# Tuning an antibody Fv against a CRM domain-containing protein

The target, a CRM domain-containing protein from Zetaproteobacteria: MALSSKERKELKARAHHLKPVIRIGQKGITENLVLETEQALDTHELIKVHIAGENGSECKASGLELARQSHAEVVDHIGKTTILYRKQQTQS

The starting Fv, numbered sequentially along each chain: VH: QVQLVQSGGGVVQPGRSLKLSCLASGYSYTDPASNWVKQRPGRGLEWIGRINRKGNYAHYNQDFKDRFTISRDKSKNTLYLQMNSLRPEDTAVYYCARTDEPLLLDWGQGTLVTVSS VL: DIQMTQSPSTLSASVGDRVTITCKASENIYNDLSWYQQKPGKAPKLLIYGASNLQTGVPSRFSGSGSGTDFTLTISSLQPDDFATYYCGQNYVILKTFGQGTKVEVK

Structure prediction before any mutation:
Amino acid sequence: MALSSKERKELKARAHHLKPVIRIGQKGITENLVLETEQALDTHELIKVHIAGENGSECKASGLELARQSHAEVVDHIGKTTILYRKQQTQS
Amino acid sequence: QVQLVQSGGGVVQPGRSLKLSCLASGYSYTDPASNWVKQRPGRGLEWIGRINRKGNYAHYNQDFKDRFTISRDKSKNTLYLQMNSLRPEDTAVYYCARTDEPLLLDWGQGTLVTVSS
Amino acid sequence: DIQMTQSPSTLSASVGDRVTITCKASENIYNDLSWYQQKPGKAPKLLIYGASNLQTGVPSRFSGSGSGTDFTLTISSLQPDDFATYYCGQNYVILKTFGQGTKVEVK
Repeated sequence: MALSSKERKELKARAHHLKPVIRIGQKGITENLVLETEQALDTHELIKVHIAGENGSECKASGLELARQSHAEVVDHIGKTTILYRKQQTQS
Repeated sequence: QVQLVQSGGGVVQPGRSLKLSCLASGYSYTDPASNWVKQRPGRGLEWIGRINRKGNYAHYNQDFKDRFTISRDKSKNTLYLQMNSLRPEDTAVYYCARTDEPLLLDWGQGTLVTVSS
Repeated sequence: DIQMTQSPSTLSASVGDRVTITCKASENIYNDLSWYQQKPGKAPKLLIYGASNLQTGVPSRFSGSGSGTDFTLTISSLQPDDFATYYCGQNYVILKTFGQGTKVEVK
């Protein structure tokens, strides 16, 4: 189930003052980047990703792909920044 | 020194299932084996997938995603490959491998699976 | 998917020969390439990582070069222990892929 409108709004507010902990650089989405992103999501649940690129459309596409590979939801995309969320699940 | 000891292979009929095991020793339980690789006789290496350190997310080669599942039991320091709806082309040696990101550094001895009528 | 193509598929050589194996990636993988050696009945063994870095314990007669899409494994003076099958594999993206292998056999 995707995030509700209310959940998304709350997550956007929490994300506003976060510093980027993940950066998509010149190499794009590498194995190391995906694994690092998953580890960051396991630690923080909500992270900010900075994307190197010339325009917001390319940056949005990269952010969406990283979310897909990292099993995360996209909360927001602002300029060269994408906000990812993945709620921890307790092992049943 | 790291050792990966595999088990669970054998001869099975098409359509059946097998669960392969890979036990890690010589390491703490926080860094167990994480990858599976297939090698058919006389053929090259084919990556099946990997599971993250927590064991809650896995990545798969699309060719295997619908029939194969990777899991682990942290309490037993054991990595598993569940193989369903087996086909003759699944006949191969299966290796588990530990990553020292991104490298497949330590490999198990391999487990032969034979799928035949 | 990133396809890895090795050549040759089979190579006949004598002890003392200089052996060269090539690996081509279908797209830029920078230097994120590894070479593996596999002997019959055994698991692959990592020889070279990052295109040119020798793994601990690998003899110095092995060397790797290249970047981008074209890579080379060289054995400067082939020894009896070097008759084996060699694979390249890319570590650039999470979906790992390997070349089809190069069998180095006695001439």

All structures and binding outcomes here are computed predictions, not measurements.

## VH K54T and VL V93K

VH K54, in CDR-H2, rests against target D42. VL V93, in CDR-L3, only grazes target I29 and E31. Is this variant predicted to bind better than the starting design, worse, or the same?

Result: Better, and it becomes the running best. VL K93 hydrogen-bonds to the backbone of target I29, and the VH T54 backbone bonds to target Q91. Target E38 trades a hydrogen bond with VH H59 for a salt bridge with VH R50. Lysine's reach to an exposed loop backbone may help, though either change could be responsible.

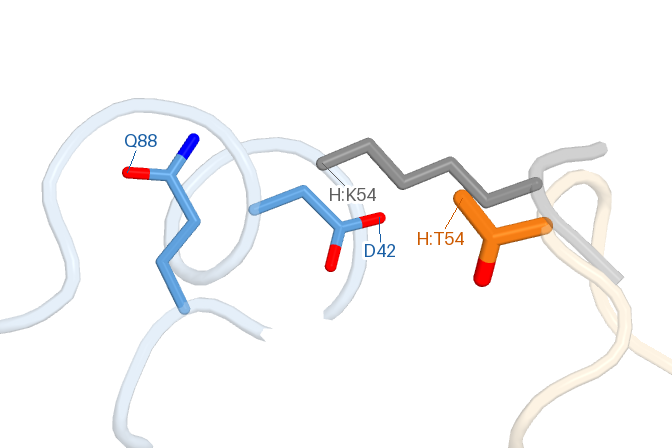
VH K54T beside target D42 and Q88, with the old side chain gray, the new one orange and target residues blue. In every panel, a dashed line is a polar contact in that particular model; some don't hold up in repeat predictions, and the text doesn't count them.

## VH P102S and VL I94V

VH P102, in CDR-H3, lies against target E31, while VL I94, in CDR-L3, contacts target E31 and V34. Are these changes expected to damage the interface?

Result: No, predicted binding benefits, and both carry forward. VH S102 still meets target E31 and adds backbone and side-chain hydrogen bonds to target N32, while VL V94 keeps the isoleucine's contacts. VH R50 gains a salt bridge with target E31 and contact with L35, and VH Y57 settles against target E38. Serine offers hydrogen-bond donors that proline lacks, and the smaller side chains may let the target helix sit closer.

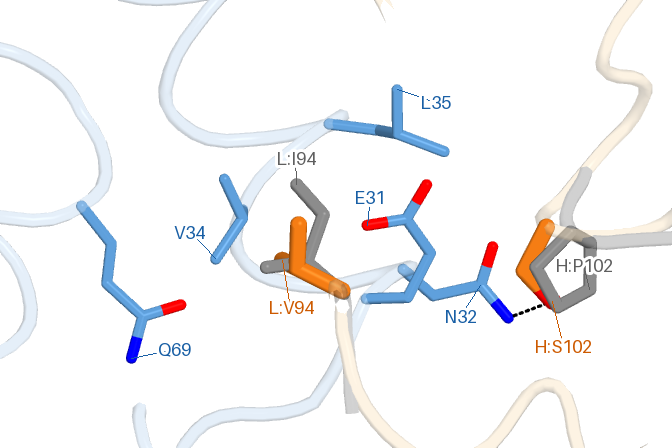
VL I94V and VH P102S with target E31, N32, V34, L35 and Q69.

## VH Y57Q and VL D32E

VH Y57, in CDR-H2, nestles among target E38, S70, H71 and R86, hydrogen-bonding to E38, R86 and the S70 backbone. VL D32, in CDR-L1, forms a salt bridge with target K27. What is the predicted verdict?

Result: Strongly detrimental, so the running best stands. VL E32 preserves the salt bridge, but VH Q57 contacts and bonds to target H71 alone. VH S102 also loses its backbone bond to target N32. The likelier cost is the tyrosine, whose broad ring spans a patch that glutamine cannot cover.

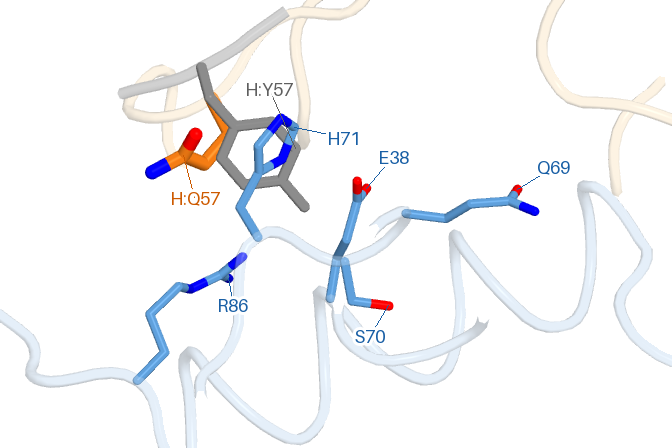
VH Y57Q with target E38, Q69, S70, H71 and R86.

## VH T54K and VL K93R

In the running best, VH T54 touches target D42 and VL K93 bonds to the target I29 backbone. Would restoring the VH lysine and placing arginine in VL be predicted to mature affinity?

Result: No, predicted affinity erodes, and neither change is kept. The new residues make the same contacts as the old, but VH Y57 loses its packing on target E38 and its bond to target R86. The larger side chains may shift the fit, though their own contacts do not explain the decline.

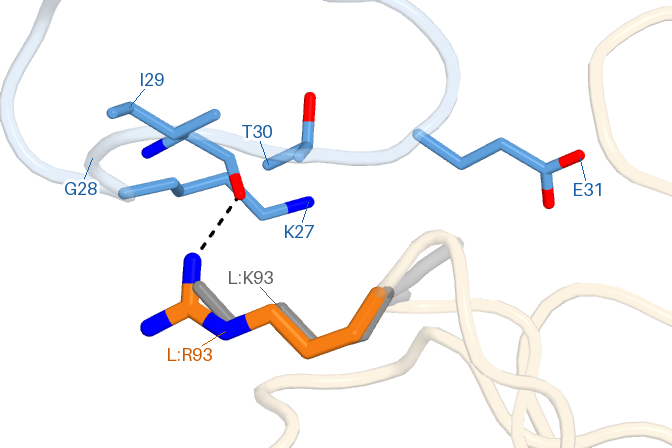
VL K93R with target K27, G28, I29, T30 and E31.

## VH S102D and VL Y92R

VH S102 touches target E31 and bonds to N32. VL Y92, in CDR-L3, lies on target T30, bonds to the K27 backbone and pairs its own backbone with that of target E31. Is this variant predicted to be the better binder?

Result: No, it is predicted to be far worse and is dropped. No reliable bound arrangement emerges. Charge repulsion is a plausible cause, since aspartate would sit beside target E31 and arginine near target K27.

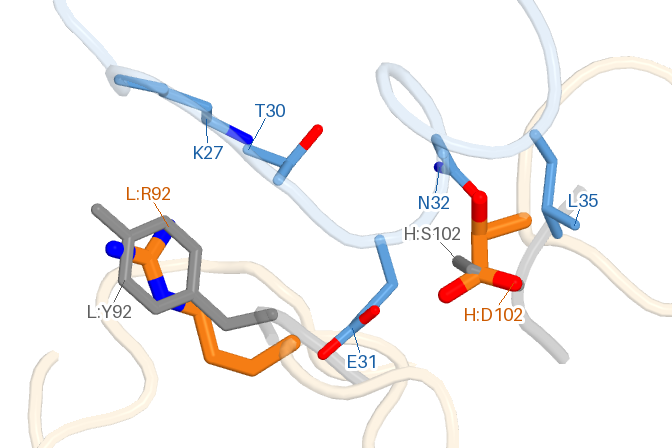
VH S102D and VL Y92R with target K27, T30, E31, N32 and L35.

## VH Y57S and VL D32G

VH Y57 spans target E38, S70, H71 and R86, and VL D32 pairs with target K27. With both made smaller, is predicted binding better, worse, or the same?

Result: Much worse, and the running best is unchanged. The complex cannot be modelled with confidence. Serine lacks the ring's surface and glycine has no charge, so the variant probably gives up holds on separate parts of the target.

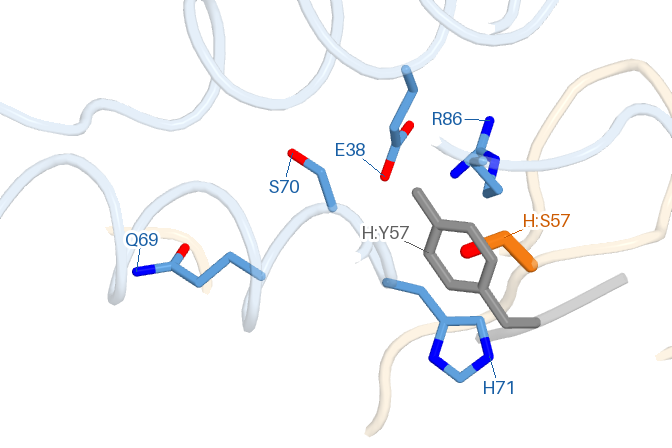
VH Y57S laid onto the earlier design's pose, with target E38, Q69, S70, H71 and R86.

## VH T99Q and VL Y92F

VH T99, in CDR-H3, just brushes target E31 and L35. VL Y92 contacts target T30 and bonds to the backbones of target K27 and E31. Is this pair expected to harm the interface?

Result: No, predicted binding improves, giving a new running best. VH Q99 hydrogen-bonds to target E31. VL F92 loses the bond to target K27 but packs against K27 and T30 and keeps the backbone pairing with E31.

Elsewhere, VH Y57 bonds to target Q89 instead of R86 and leaves E38, VH R50 leaves target L35, and the VH A58 backbone bonds to target H71. Glutamine's extra reach may be the benefit, and the hydroxyl at VL 92 appears dispensable.

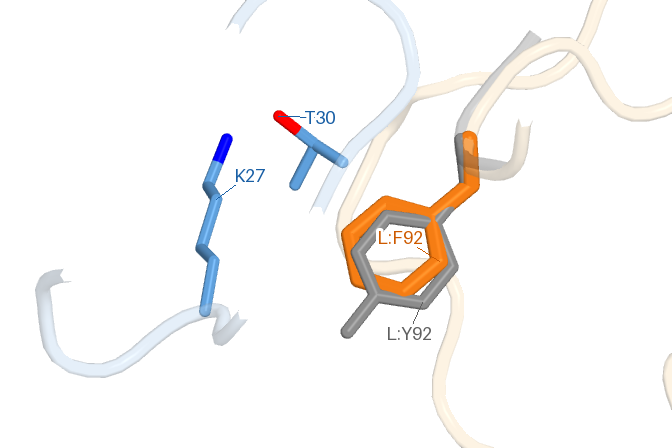
VL Y92F with target K27 and T30.

## VH A58V and VL F92M

VH A58, in CDR-H2, bonds through its backbone to target H71. VL F92 lies across target K27 and T30. What verdict do the predictions give?

Result: Detrimental, so both changes are discarded. The backbone bonds at both positions survive, and VL D32 regains a salt bridge with target K27, but VL M92 no longer packs on target K27 or T30. A flat ring probably covers this loop better than a flexible chain does.

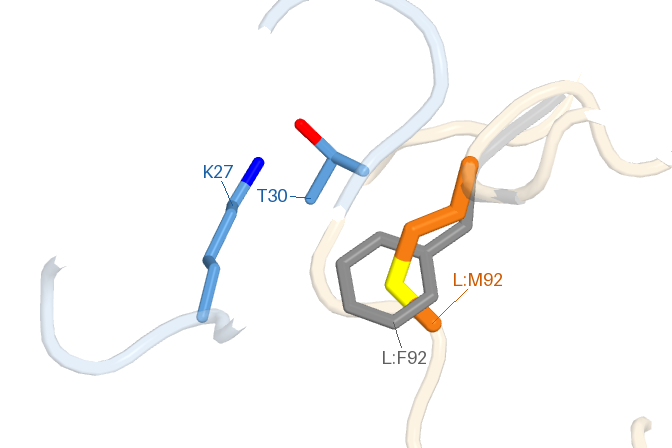
VL F92M with target K27 and T30.

## VH P32Y and VL K93T

VH P32, in CDR-H1, makes only glancing contact with target L35. VL K93 bonds to the target I29 backbone. Would these count as affinity-maturing changes in the model?

Result: No, modelled affinity falls, and the running best stays. VH Y32 finds no stable partner, VL T93 merely skims target E31, and VH A58 loses its bond to target H71. Like the original valine, threonine at VL 93 seems too short to reach the target I29 backbone.

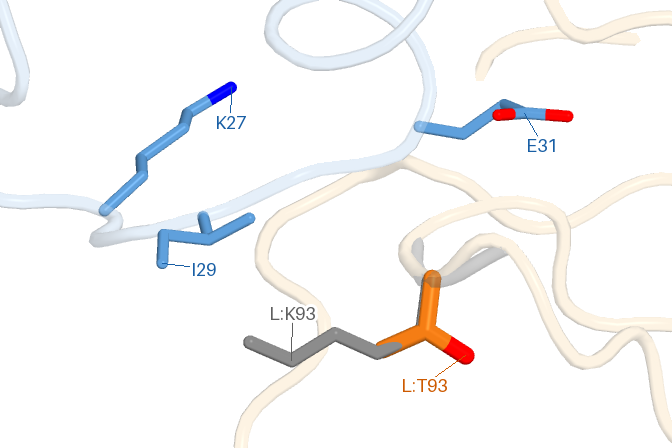
VL K93T with target K27, I29 and E31.

## VL Y30M and VL F92R

VL Y30, in CDR-L1, and VL F92 both press against target K27, and F92 also covers target T30. Is this variant the better predicted binder?

Result: No, it is predicted to be much weaker and is set aside. VL M30 still touches target K27. VL R92 bonds to the backbones of target K27 and E31 but loses the ring's packing, while VH S102 recovers its backbone bond to target N32. The added bonds apparently cannot offset losing aromatic surface and putting a positive charge near a lysine.

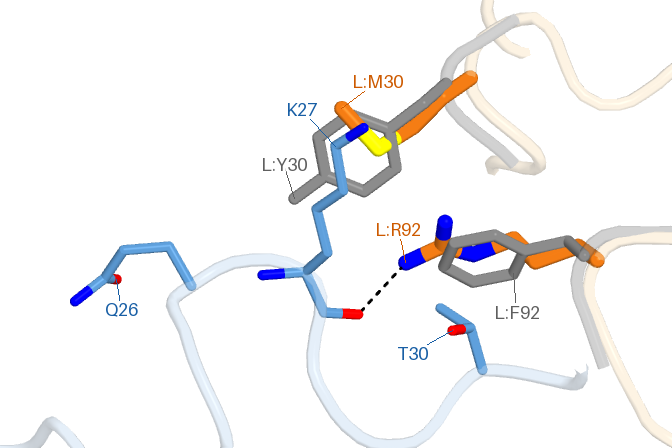
VL F92R and VL Y30M with target Q26, K27 and T30.

## VL Y30E and VL F92W

VL Y30 leans on target K27, and VL F92 on target K27 and T30. With an acid and a larger ring in their places, is predicted binding better, worse, or the same?

Result: Far worse, so neither is retained. VL E30 stays against target K27 and adds a salt bridge, while VL W92 keeps the phenylalanine's contacts. These contacts do not account for the drop. An exposed salt bridge may be worth less than the tyrosine ring, or tryptophan may be too bulky.

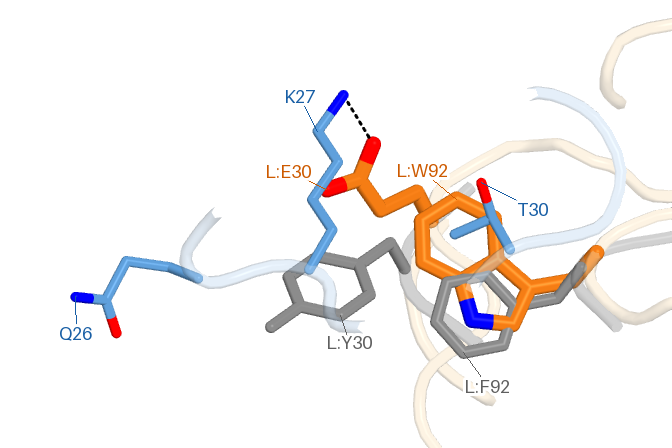
VL F92W and VL Y30E with target Q26, K27 and T30.

## VH R50W and VL N31K

VH R50, in CDR-H2, lies against target E31 and forms salt bridges with E31 and E38. VL N31, in CDR-L1, has no lasting target contact. Are these changes predicted to damage the interface?

Result: Yes, predicted binding suffers badly, and the variant is dropped. The Fv finds no dependable placement on the target. Tryptophan cannot balance the glutamates' charge, which is the likelier cause, although the added VL lysine may contribute.

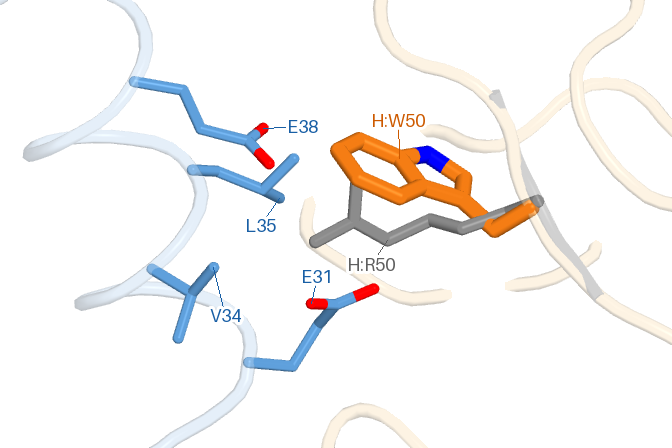
VH R50W laid onto the earlier design's pose, with target E31, V34, L35 and E38.

## VH R50A and VH S102N

VH R50 links target E31 and E38, and VH S102 now simply rests on target E31. What is the predicted verdict on this pair?

Result: Severely detrimental, leaving the running best in place. The model gives no trustworthy complex. Alanine adds no bulk, which suggests that losing arginine's charge and reach matters in itself, though asparagine could also crowd target E31.

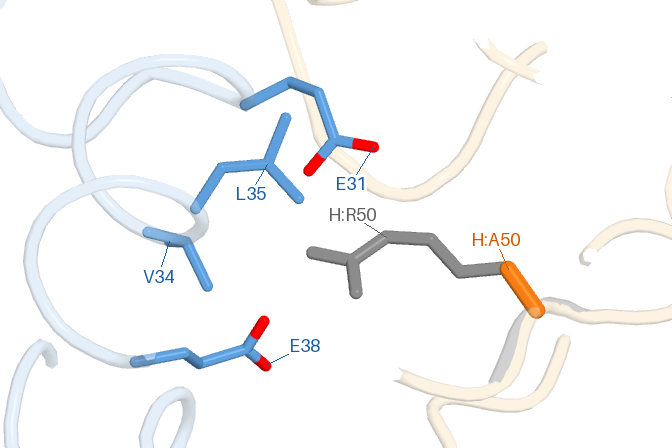
VH R50A laid onto the earlier design's pose, with target E31, V34, L35 and E38.

## VH R50F and VH H59N

VH R50 pairs with target E31 and E38. VH H59, also in CDR-H2, touches target H71 and bonds to the target Q69 backbone. Would these changes be expected to mature affinity?

Result: No, predicted affinity drops sharply, and neither is kept. The binding geometry becomes uncertain. Phenylalanine would place a nonpolar ring beside acidic groups, and asparagine may not reproduce histidine's fit.

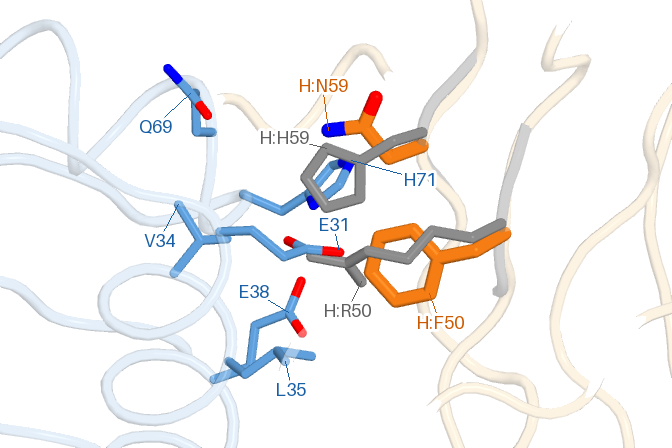
VH R50F and VH H59N laid onto the earlier design's pose, with target E31, V34, L35, E38, Q69 and H71.

## VH P32F and VL V94G

VH P32 scarcely reaches target L35, while VL V94 sits against target E31 and V34. Is this variant predicted to bind better?

Result: No, it is predicted to be far worse and is discarded. No convincing docked structure results. Glycine would strip nonpolar contact from the target helix and could loosen CDR-L3. The ring at VH 32 may also hurt, as the tyrosine variant there declined too.

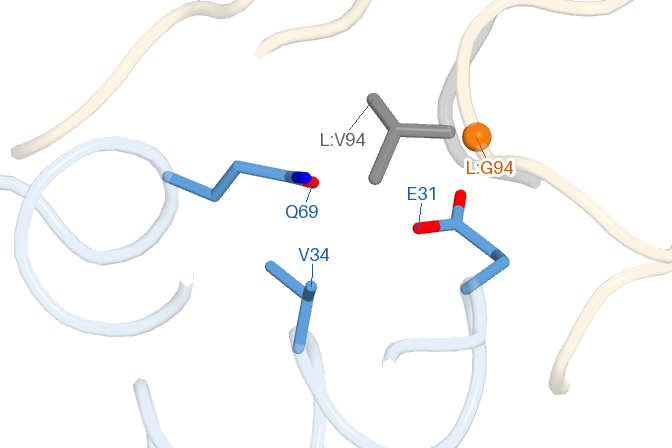
VL V94G laid onto the earlier design's pose, with target E31, V34 and Q69.

## VH R50F and VH S102T

VH R50 makes salt bridges with target E31 and E38, and VH S102 touches target E31. With VH H59 left intact, is predicted binding better, worse, or the same?

Result: Far worse, and the running best holds. The complex again cannot be placed reliably. Every variant lacking VH R50 fares this way whatever its partner change, which points to the arginine, although it is never replaced alone.

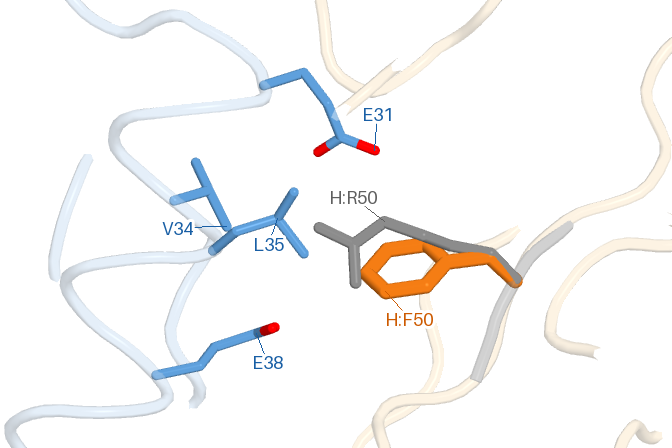
VH R50F laid onto the earlier design's pose, with target E31, V34, L35 and E38.

## The final design and what the predictions favor

The best design overall carries VH K54T, T99Q and P102S with VL Y92F, V93K and I94V. It is predicted to bind far better than the start, through a confidently modelled interface.

Its sequence: VH: QVQLVQSGGGVVQPGRSLKLSCLASGYSYTDPASNWVKQRPGRGLEWIGRINRTGNYAHYNQDFKDRFTISRDKSKNTLYLQMNSLRPEDTAVYYCARQDESLLLDWGQGTLVTVSS VL: DIQMTQSPSTLSASVGDRVTITCKASENIYNDLSWYQQKPGKAPKLLIYGASNLQTGVPSRFSGSGSGTDFTLTISSLQPDDFATYYCGQNFKVLKTFGQGTKVEVK

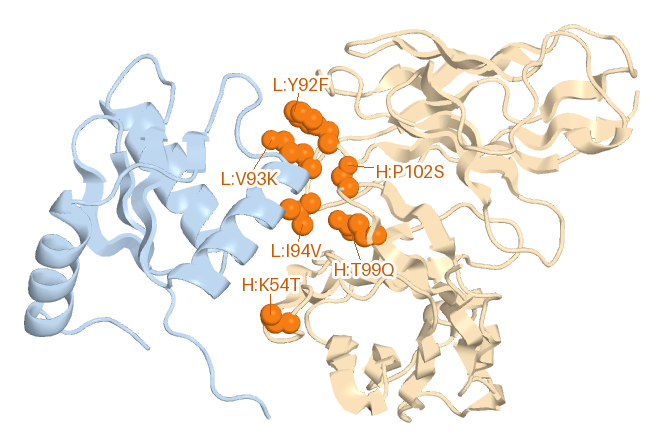
The whole final complex, with the target pale blue, the binder pale orange and side chains that differ from the start as orange spheres.

The predictions favor positive and polar partners for the target's acidic helix. VH R50 bridges target E31 and E38, while VL K96 forms a salt bridge and VH Q99 a hydrogen bond with E31. Close by, they favor a small neutral serine at VH 102 and a compact nonpolar valine at VL 94 against target V34.

The target loops appear to want rings: VL Y30 and F92 around target K27 and T30, and VH Y57 and H59 around target H71, with Y57 also meeting R86. A long donor at VL 93 reaches the target I29 backbone, and the preferred combination is lysine there with threonine at VH 54.

Because changes come in pairs, individual effects remain inferences. The predictions argue against removing VH R50, giving up these rings, putting like charges beside target E31 or K27, adding a ring at VH 32, or placing glycine at VL 94. An extra salt bridge or hydrogen bond is no guarantee of better predicted binding.